# Fitting a minibinder to a DNA cytosine methyltransferase

A surface that mixes charged and greasy groups poses an awkward chemical problem: a binder must cover the nonpolar patches without stranding polar groups away from water. The site considered here, on a DNA (cytosine-5-)-methyltransferase or one domain of it, was such a surface. It was made largely of loops and set several arginines among aromatic and aliphatic side chains.

Target sequence: MLNKIILDLCGGTGGWSKPFKEDGYDVRVITLPDFDVTKYGVVNEGRDIYFLSKKQDLIPIEEVYGILAAPPCNEFSIAKDHKLTRDLQKGLKVVNACRDIIKLCKPQFYAIENPVGHLRKFLGKPNYTFQPWWFGDPWTKRTDVWGKFNNPTRIYEEWETVPKIKELYIRPGRTKPSIAFLHKSAKRYIPSFKCFKAETDAAFRAITPQGFAKWFFEANTFY

Starting minibinder, 65 residues: MVIEEFLKKYKGKKEFKSKEEALEALMNALLEYLGGDPESEEGEDVFISKYADQASKAVDEIMKR

Predicted starting complex, target first:
Amino acid sequence: MLNKIILDLCGGTGGWSKPFKEDGYDVRVITLPDFDVTKYGVVNEGRDIYFLSKKQDLIPIEEVYGILAAPPCNEFSIAKDHKLTRDLQKGLKVVNACRDIIKLCKPQFYAIENPVGHLRKFLGKPNYTFQPWWFGDPWTKRTDVWGKFNNPTRIYEEWETVPKIKELYIRPGRTKPSIAFLHKSAKRYIPSFKCFKAETDAAFRAITPQGFAKWFFEANTFY
Amino acid sequence: MVIEEFLKKYKGKKEFKSKEEALEALMNALLEYLGGDPESEEGEDVFISKYADQASKAVDEIMKR
């Protein structure tokens, strides 16, 4: 069987690529602190890509089957209006690096993921927008996806039929828990998240909902 | 900025009983500042994409005592 590489750019805990890894794909998580997607090189007449790190490996570009990218573009504080503009440009450096890597590798599929927000102004209308609960994870985190990929099949049409986790905090007047109002201690109530480390609230919130990860994998792997 | 003002106002005080209480107060202040509707999922989406992680860091500072 030809070894198929999945690049998981800015992948953090590797949650989005986990179903690929479990199915035997060669998953390469390119994320801080070990790797920086903005610091890559191409060698051997453009056939191999590498990322600067202490554990530098050559990745044959022609074996990159798919690319998943979750760049953090709104990471910086908004202190002043003109500072906001510069912070957005710094955030776009990571997004643009991901796009350059995609162009170099020309994978069978690729997807850039970000919570609904400012990235729409720079990437345009997303190809797909989803909620974690559509795939069985009982919280909200409205999320945009841009790229060339098959849309995952939505599993739940109605919130009422989604298996709930009663320990997840719900704001007064709301019917669904929002990821924005959950913090890292909530991880202990989410069985699919037990295998991921989340030392900060940001790391916890960045873990890809595992229902989405599963059904994205199913939609974009042809057997 | 709203997050910096919030931190300045509450750092060193025992205003909030829990992280959730403090985070809710800060998120509501942020949404009101941005003109968002804190009662809608769209307002929460804006907050998640821009501020949730910064807000969490500020709340951690306030809750350290």
């Amino acid at each position: 069987m030809l070894n198929k590489i999945i690049l998981d750019l800015c992948g953090g805990t590797g949650g989005w690529s986990k179903p690929f890894k479990e199915d035997g794909y060669d998953v390469r998580v390119i994320t801080l602190p070990d790797f920086d997607v903005t610091k890559y090189g191409v060698v051997n007449e453009g056939r191999d890509i590498y990322f600067l790190s202490k554990k530098q490996d050559l990745i044959p570009i022609e074996e990159v089957y798919g690319i998943l990218a979750a760049p953090p573009c709104n990471e910086f504080s908004i202190a002043k209006d003109h500072k906001l503009t510069r912070d957005l440009q710094k955030g776009l450096k990571v997004v643009n690096a991901c796009r350059d890597i995609i162009k170099l590798c020309k994978p069978q599929f690729y997807a850039i993921e970000n919570p609904v927000g400012h990235l729409r102004k720079f990437l345009g209308k997303p190809n797909y927008t989803f909620q974690p609960w559509w795939f069985g994870d009982p919280w909200t985190k409205r999320t945009d996806v841009w790229g060339k990929f098959n849309n995952p099949t939505r599993i739940y049409e109605e919130w009422e039929t989604v298996p709930k986790i009663k320990e997840l905090y719900i704001r007064p007047g709301r019917t669904k828990p929002s990821i924005a109002f959950l913090h890292k201690s909530a991880k202990r109530y989410i069985p699919s998240f037990k295998c991921f480390k989340a030392e900060t609230d940001a790391a916890f919130r960045a873990i890809t909902p595992q229902g989405f990860a599963k059904w994205f994998f199913e939609a974009n792997t042809f057997y | 900025m709203v997050i910096e003002e919030f931190l300045k106002k509450y750092k060193g005080k025992k205003e909030f009983k829990s992280k959730e209480e403090a985070l809710e107060a800060l998120m509501n202040a942020l949404l009101e500042y941005l003109g968002g509707d804190p009662e809608s999922e769209e307002g929460e989406d804006v907050f998640i994409s821009k501020y949730a992680d910064q807000a969490s860091k500020a709340v951690d500072e306030i809750m350290k005592r």

All structures and outcomes below are computed predictions, and none was tested by experiment.

The starting design met the target mainly through its second and third helices and the loop between them. Each variant was made from the best design so far and compared with it.

## 1. E39R

According to the structural model, E39R increased binding to the target. The binder's Glu39, in the connecting loop, had made a backbone hydrogen bond to the target's Arg174. Arginine kept that bond and added one to the backbone of the target's Pro172, although it brought positive charge close to Arg171 and Arg174. Elsewhere, the binder's Glu24 stopped packing on Arg171 and its Pro38 lost a backbone bond to Arg174.

Charge alone would have argued against this edit. Arginine is, however, a long hydrogen-bond donor, and reaching a backbone carbonyl may have outweighed the repulsion. The edit was kept.

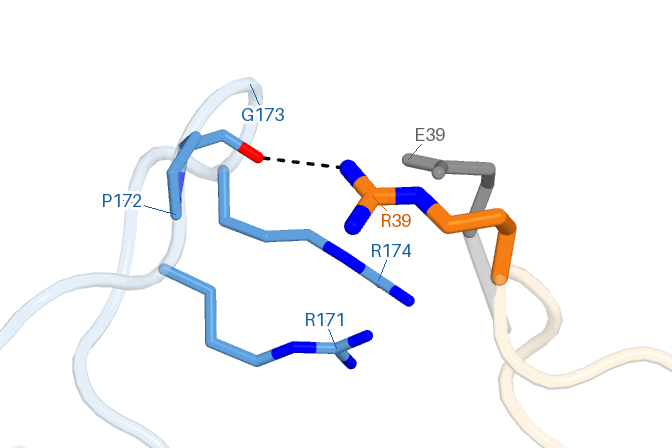
E39R beside the target's Arg171, Pro172, Gly173 and Arg174, with the old side chain in gray, the new one in orange and target residues in blue. Only one of the repeated predictions is pictured each time, with dashes for its possible hydrogen bonds; the discussion ignores those that don't recur across predictions.

## 2. K50Q

Predicted binding, given K50Q, rose sharply. In the binder's third helix, Lys50 had rested against the target's Phe76, Ser77 and His118. Glutamine retained the packing on Phe76 and His118 and hydrogen-bonded to the histidine, while the binder's Glu41 gained contact with the target's Arg142.

A neutral amide can donate or accept hydrogen bonds and is cheaper to shield from water than a charged amine, which plausibly suited this partly aromatic spot. Gln50 was carried forward with Arg39.

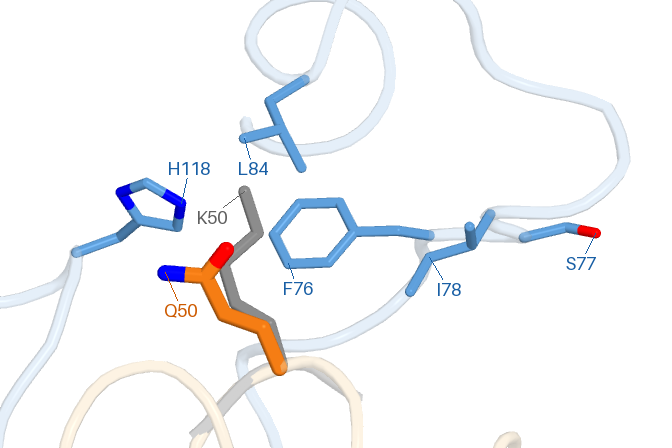
K50Q with the target's Phe76, Ser77, Ile78, Leu84 and His118.

## 3. E20I

The forecast for E20I was a much worse binder. Position 20, in the binder's second helix, lay against the target's Tyr169 as either glutamate or isoleucine. Further away, the binder's Ala52 gained packing on the target's Arg205, and its Ser56 gained a hydrogen bond to the target's Asp201. These contacts did not explain the decline. The edit was dropped.

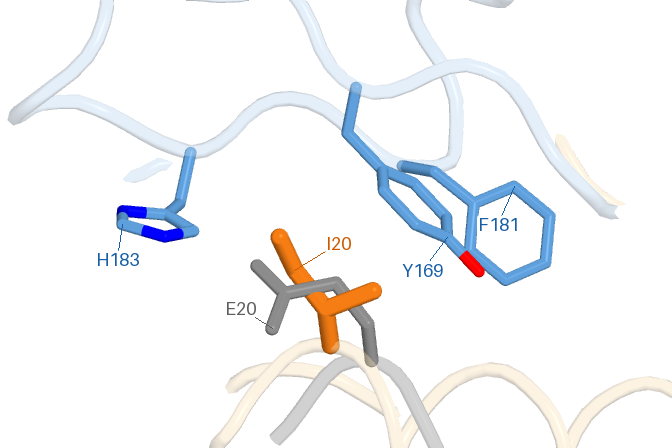
E20I near the target's Tyr169, Phe181 and His183.

## 4. K11L

Against the target, the K11L form was predicted to perform worse than the best design so far. Neither residue at this binder loop position touched the target steadily, yet the interface shifted. The binder's Glu20 and Glu24 picked up hydrogen bonds to the target's His183 and Tyr169, respectively. Meanwhile its Glu44 lost those to the target's Thr140 and Ser178, and its Glu41 no longer packed on Arg142.

The effect was presumably indirect, with the losses in the third helix outweighing the gains in the second. Lys11 stayed.

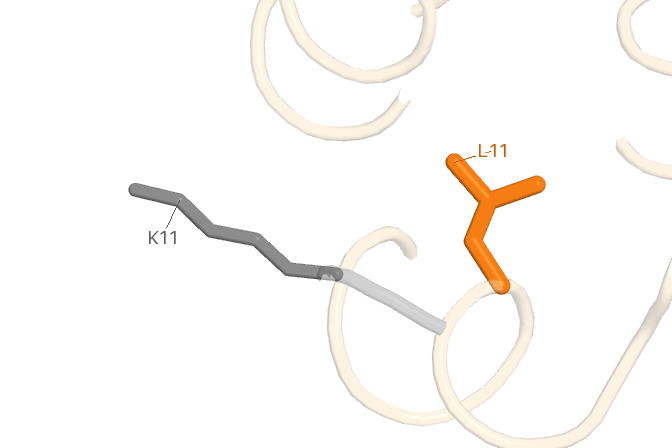
K11L, with the old binder laid onto the new pose and no target residue near enough to be drawn.

## 5. R39E

In the structural model, R39E greatly decreased binding. Returning the binder's loop position to glutamate, now with Gln50 present, removed the like-charge pairing with the target's Arg171 and Arg174. It also removed the hydrogen bond to the Pro172 backbone and the packing on Arg174, leaving only the backbone bond to Arg174. The binder's Glu41 again lost its packing on the target's Arg142.

Glutamate formed no salt bridge here despite the neighboring arginines, which may be why its opposite charge brought no reward. Arg39 was retained.

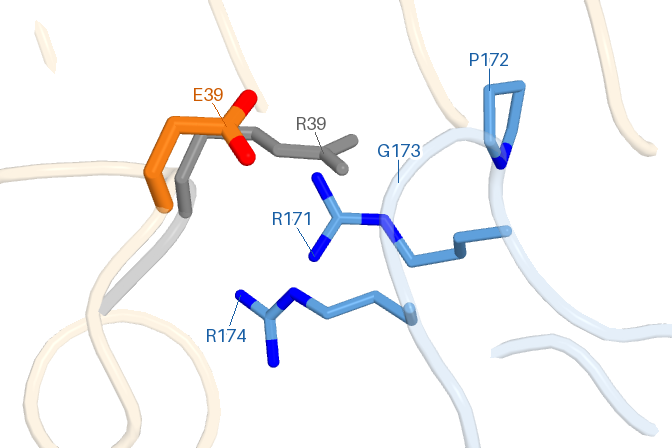
R39E alongside the target's Arg171, Pro172, Gly173 and Arg174.

## 6. E20I/G36I/A52L

With E20I/G36I/A52L, computed binding rose. The binder's Ile20 lay on the target's Tyr169, as glutamate had, and loop position 36 had no steady contact before or after. In the third helix, Ala52 had touched the target's Ala180, whereas the longer leucine reached Arg205 as well.

The binder's Glu24 gained packing and a hydrogen bond with Tyr169, and its Asn28 bonded to the target's Arg171. In exchange, the binder's Ile48 left the target's Lys141, and its Asp53 lost packing on Ala202 and a salt bridge to Arg205.

Leucine can pack along the nonpolar stem of an arginine, but no single edit could be credited. Since E20I alone had been strongly unfavorable, its companions apparently offset or changed its effect. All three edits were kept.

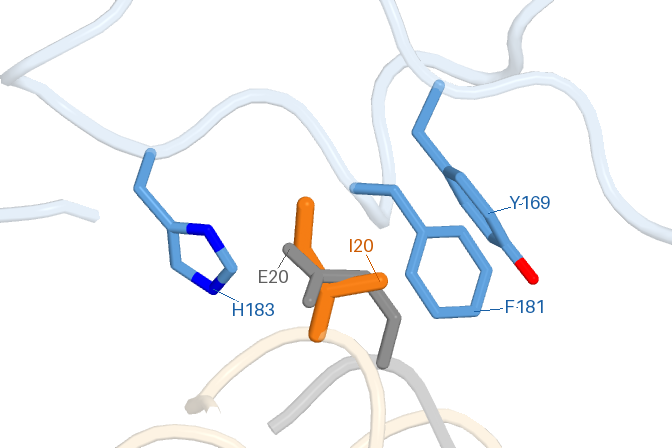
E20I, one of the three edits, with the target's Tyr169, Phe181 and His183.

## 7. E42V

E42V was judged probably a neutral change. Neither glutamate nor valine at this position in the binder's third helix held a steady target contact. The binder's Gln50 gained a backbone hydrogen bond to the target's Ser77, and its Asp53 came to rest on the target's Asn74, without evident benefit. The edit was not adopted.

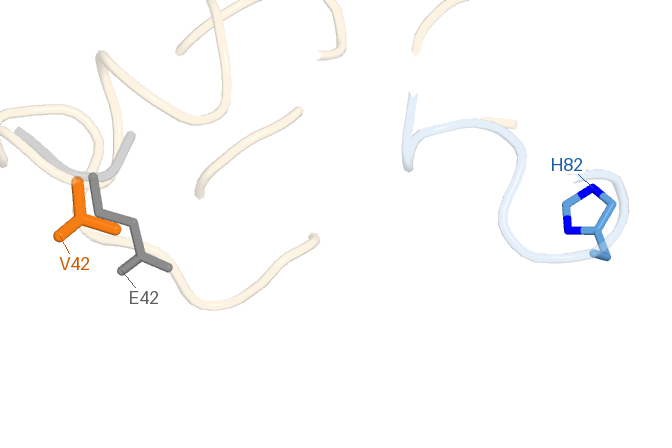
E42V and the target's His82.

## 8. I48A

The I48A form was predicted to perform far worse than the best design so far. From the binder's third helix, Ile48 had packed against the target's Pro115 and Ile179. With alanine, the binder could no longer be placed reliably on the target.

A methyl group covers much less surface than a branched isoleucine, so the edit probably removed a hydrophobic anchor. Ile48 stayed.

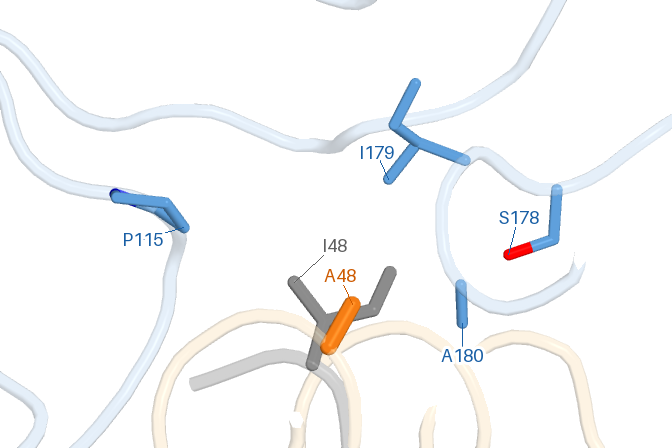
I48A among the target's Pro115, Ser178, Ile179 and Ala180.

## 9. I20A

According to the structural model, I20A decreased binding substantially. Alanine still touched the target's Tyr169, but the binder's Glu24 lost its hydrogen bond and packing with that tyrosine, and its Met27 came away from the target's Arg171. New contacts, including the binder's Arg39 with the target's Gly173 backbone and its Ile48 with Ala180, did not compensate.

In this design, bulk at position 20 may have helped seat the second helix. Variant 3 had shown that isoleucine was not favorable in every background, but here it was retained.

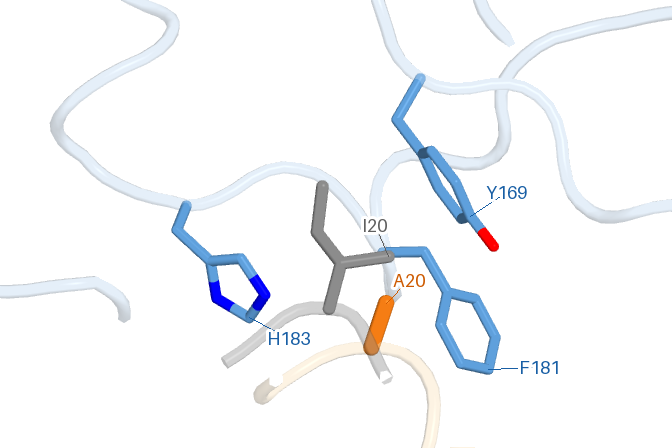
I20A next to the target's Tyr169, Phe181 and His183.

## 10. E42A

Expected binding, given E42A, stayed level. Like glutamate and valine, alanine at binder position 42 made no lasting target contact. Three quite different side chains fared alike, suggesting that this position contributed little to recognition. Glu42 remained.

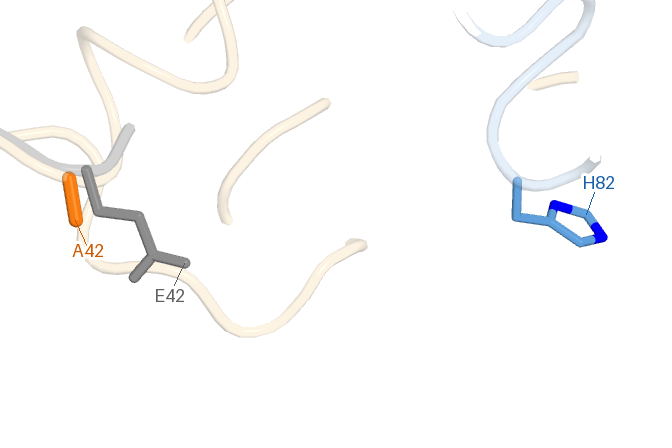
E42A with the target's His82.

## 11. L34V/V46A/Y51S

The prediction for L34V/V46A/Y51S was a far worse binder. The binder's Leu34, in the second helix, and Val46, in the third, had had no steady target contact, and its Tyr51 had only grazed the target's Ile78 and Ala79. Even so, the variant yielded no trustworthy bound arrangement.

All three edits shrank side chains, possibly loosening the binder's own packing, though their separate effects were unknown. None was kept.

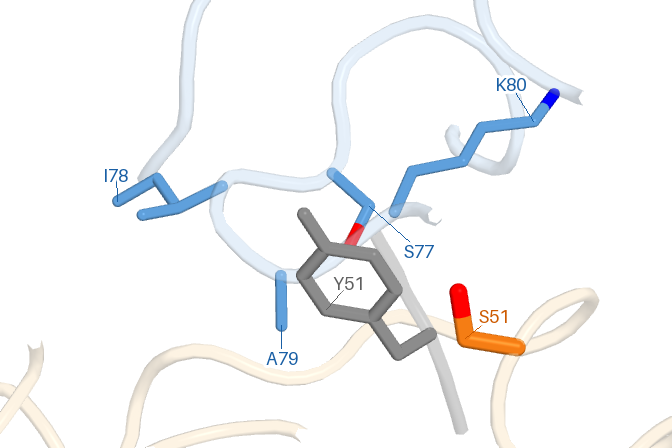
Y51S, one of the three edits, near the target's Ser77, Ile78, Ala79 and Lys80.

## 12. D53M

In predicted binding, the D53M form performed on a par with the best design so far. The binder's Asp53, in the third helix, had only brushed the target's Ala202, whereas methionine packed against it. Covering such a small side chain presumably gained too little to matter, and aspartate stayed.

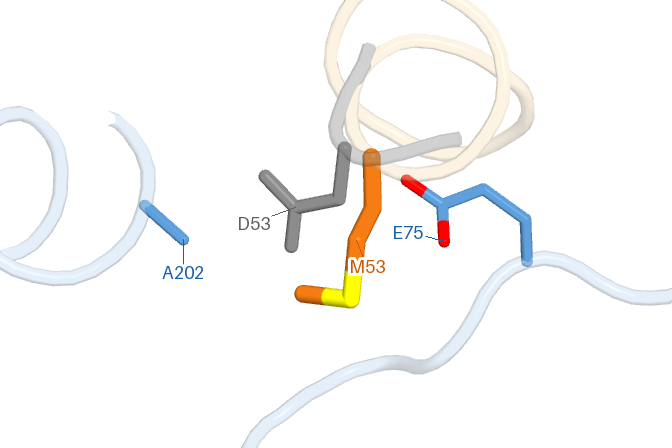
D53M with the target's Glu75 and Ala202.

## 13. S56K

The structural model indicated that S56K decreased binding. Ser56, in the binder's third helix, had hydrogen-bonded to the target's Arg205. Lysine instead bonded to the backbone of the target's Ala180 and Leu182 and formed a salt bridge with Asp201, while placing its charge near Arg205.

The binder's Ile48 gained packing on Ala180, and its Asp53 regained the bridge to Arg205. However, its Lys19 lost both Asp201 and the target's His183, and its Glu24 lost a salt bridge to the target's Arg171. The new lysine may have competed with Lys19 for the same carboxylate, displacing useful contacts. Ser56 was retained.

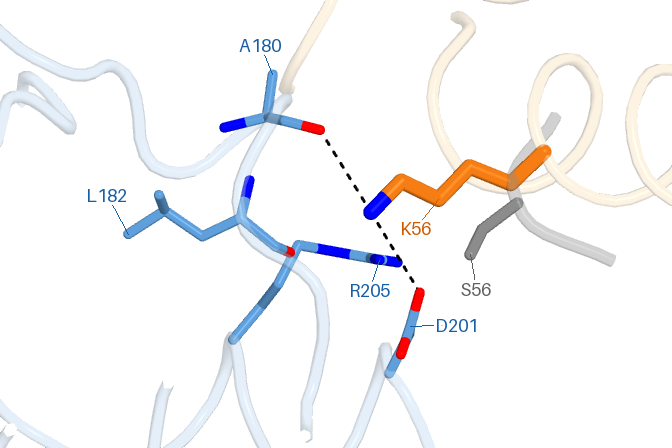
S56K among the target's Ala180, Leu182, Asp201 and Arg205.

## 14. E41L/E44L/F47Y

Modelled binding, given E41L/E44L/F47Y, dropped steeply. All three positions lay in the binder's third helix. Glu41 had formed a salt bridge with the target's Arg142. Glu44 had formed one with the target's Arg174 and hydrogen-bonded to its Thr140 and Ser178, while Phe47 had rested on its Ala180. After the edits, no dependable placement of the binder emerged.

Leucine can make neither salt bridges nor side-chain hydrogen bonds, so loss of this polar network was a likely cause, although the added tyrosine hydroxyl could also have contributed. The edits were discarded.

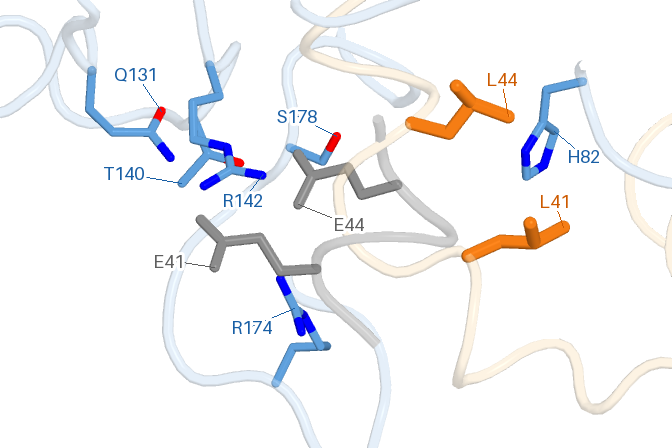
E44L and E41L, with the variant laid onto the earlier design's pose, near the target's His82, Gln131, Thr140, Arg142, Arg174 and Ser178.

## 15. L34Y

L34Y was rated probably neutral for binding. Neither leucine nor tyrosine at this position in the binder's second helix engaged the target steadily. The position evidently had room for a larger residue, though this said little about the smaller valine of variant 11. Leu34 was left in place.

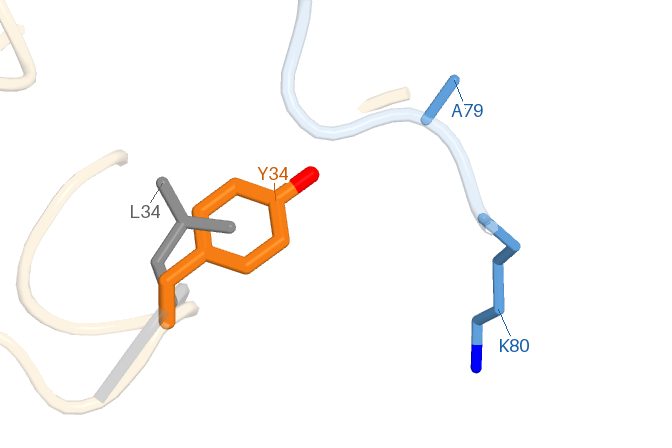
L34Y near the target's Ala79 and Lys80.

## The best design and what the predictions favored

The best design overall was variant 6, carrying E20I/G36I/E39R/K50Q/A52L. It had a confidently modelled interface and was predicted to bind far better than the starting design.

Final sequence: MVIEEFLKKYKGKKEFKSKIEALEALMNALLEYLGIDPRSEEGEDVFISQYLDQASKAVDEIMKR

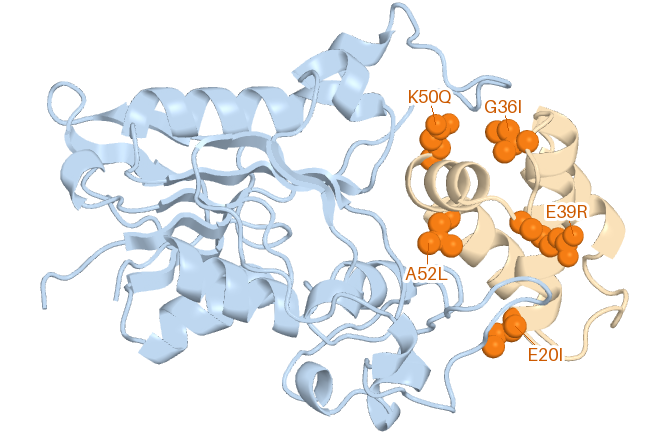
The whole final complex, with the target in pale blue, the binder in pale orange and the side chains that differ from the start as orange spheres.

The predictions favored a hydrophobic center with well-matched polar groups around it. The binder's Ile48 supplied nonpolar bulk against the target's Pro115 and Ile179. Its Phe47 and Leu52 covered the target's Ala180, and its Leu23 and Met27 covered Phe181, although these four were not tested singly. Binder carboxylates at positions 24, 41, 44 and 45 paired with the target's Arg171, Arg142 and Arg174.

Single edits supported a neutral amide at binder position 50, facing the target's His118, and arginine over glutamate at position 39, though only that residue's backbone bond persisted in the final model. At position 56, serine was preferred to lysine, leaving the target's Asp201 to the binder's Lys19. Isoleucine at position 20 was favored only in the company of Ile36 and Leu52.

The predictions argued against trimming binder positions 48 or 20 to alanine, against the combined edit that removed the acids at 41 and 44, and against shrinking 34, 46 and 51 together. They also discouraged leucine at position 11, despite its lack of steady target contact. The single edits tried at 34, 42 and 53 made little predicted difference.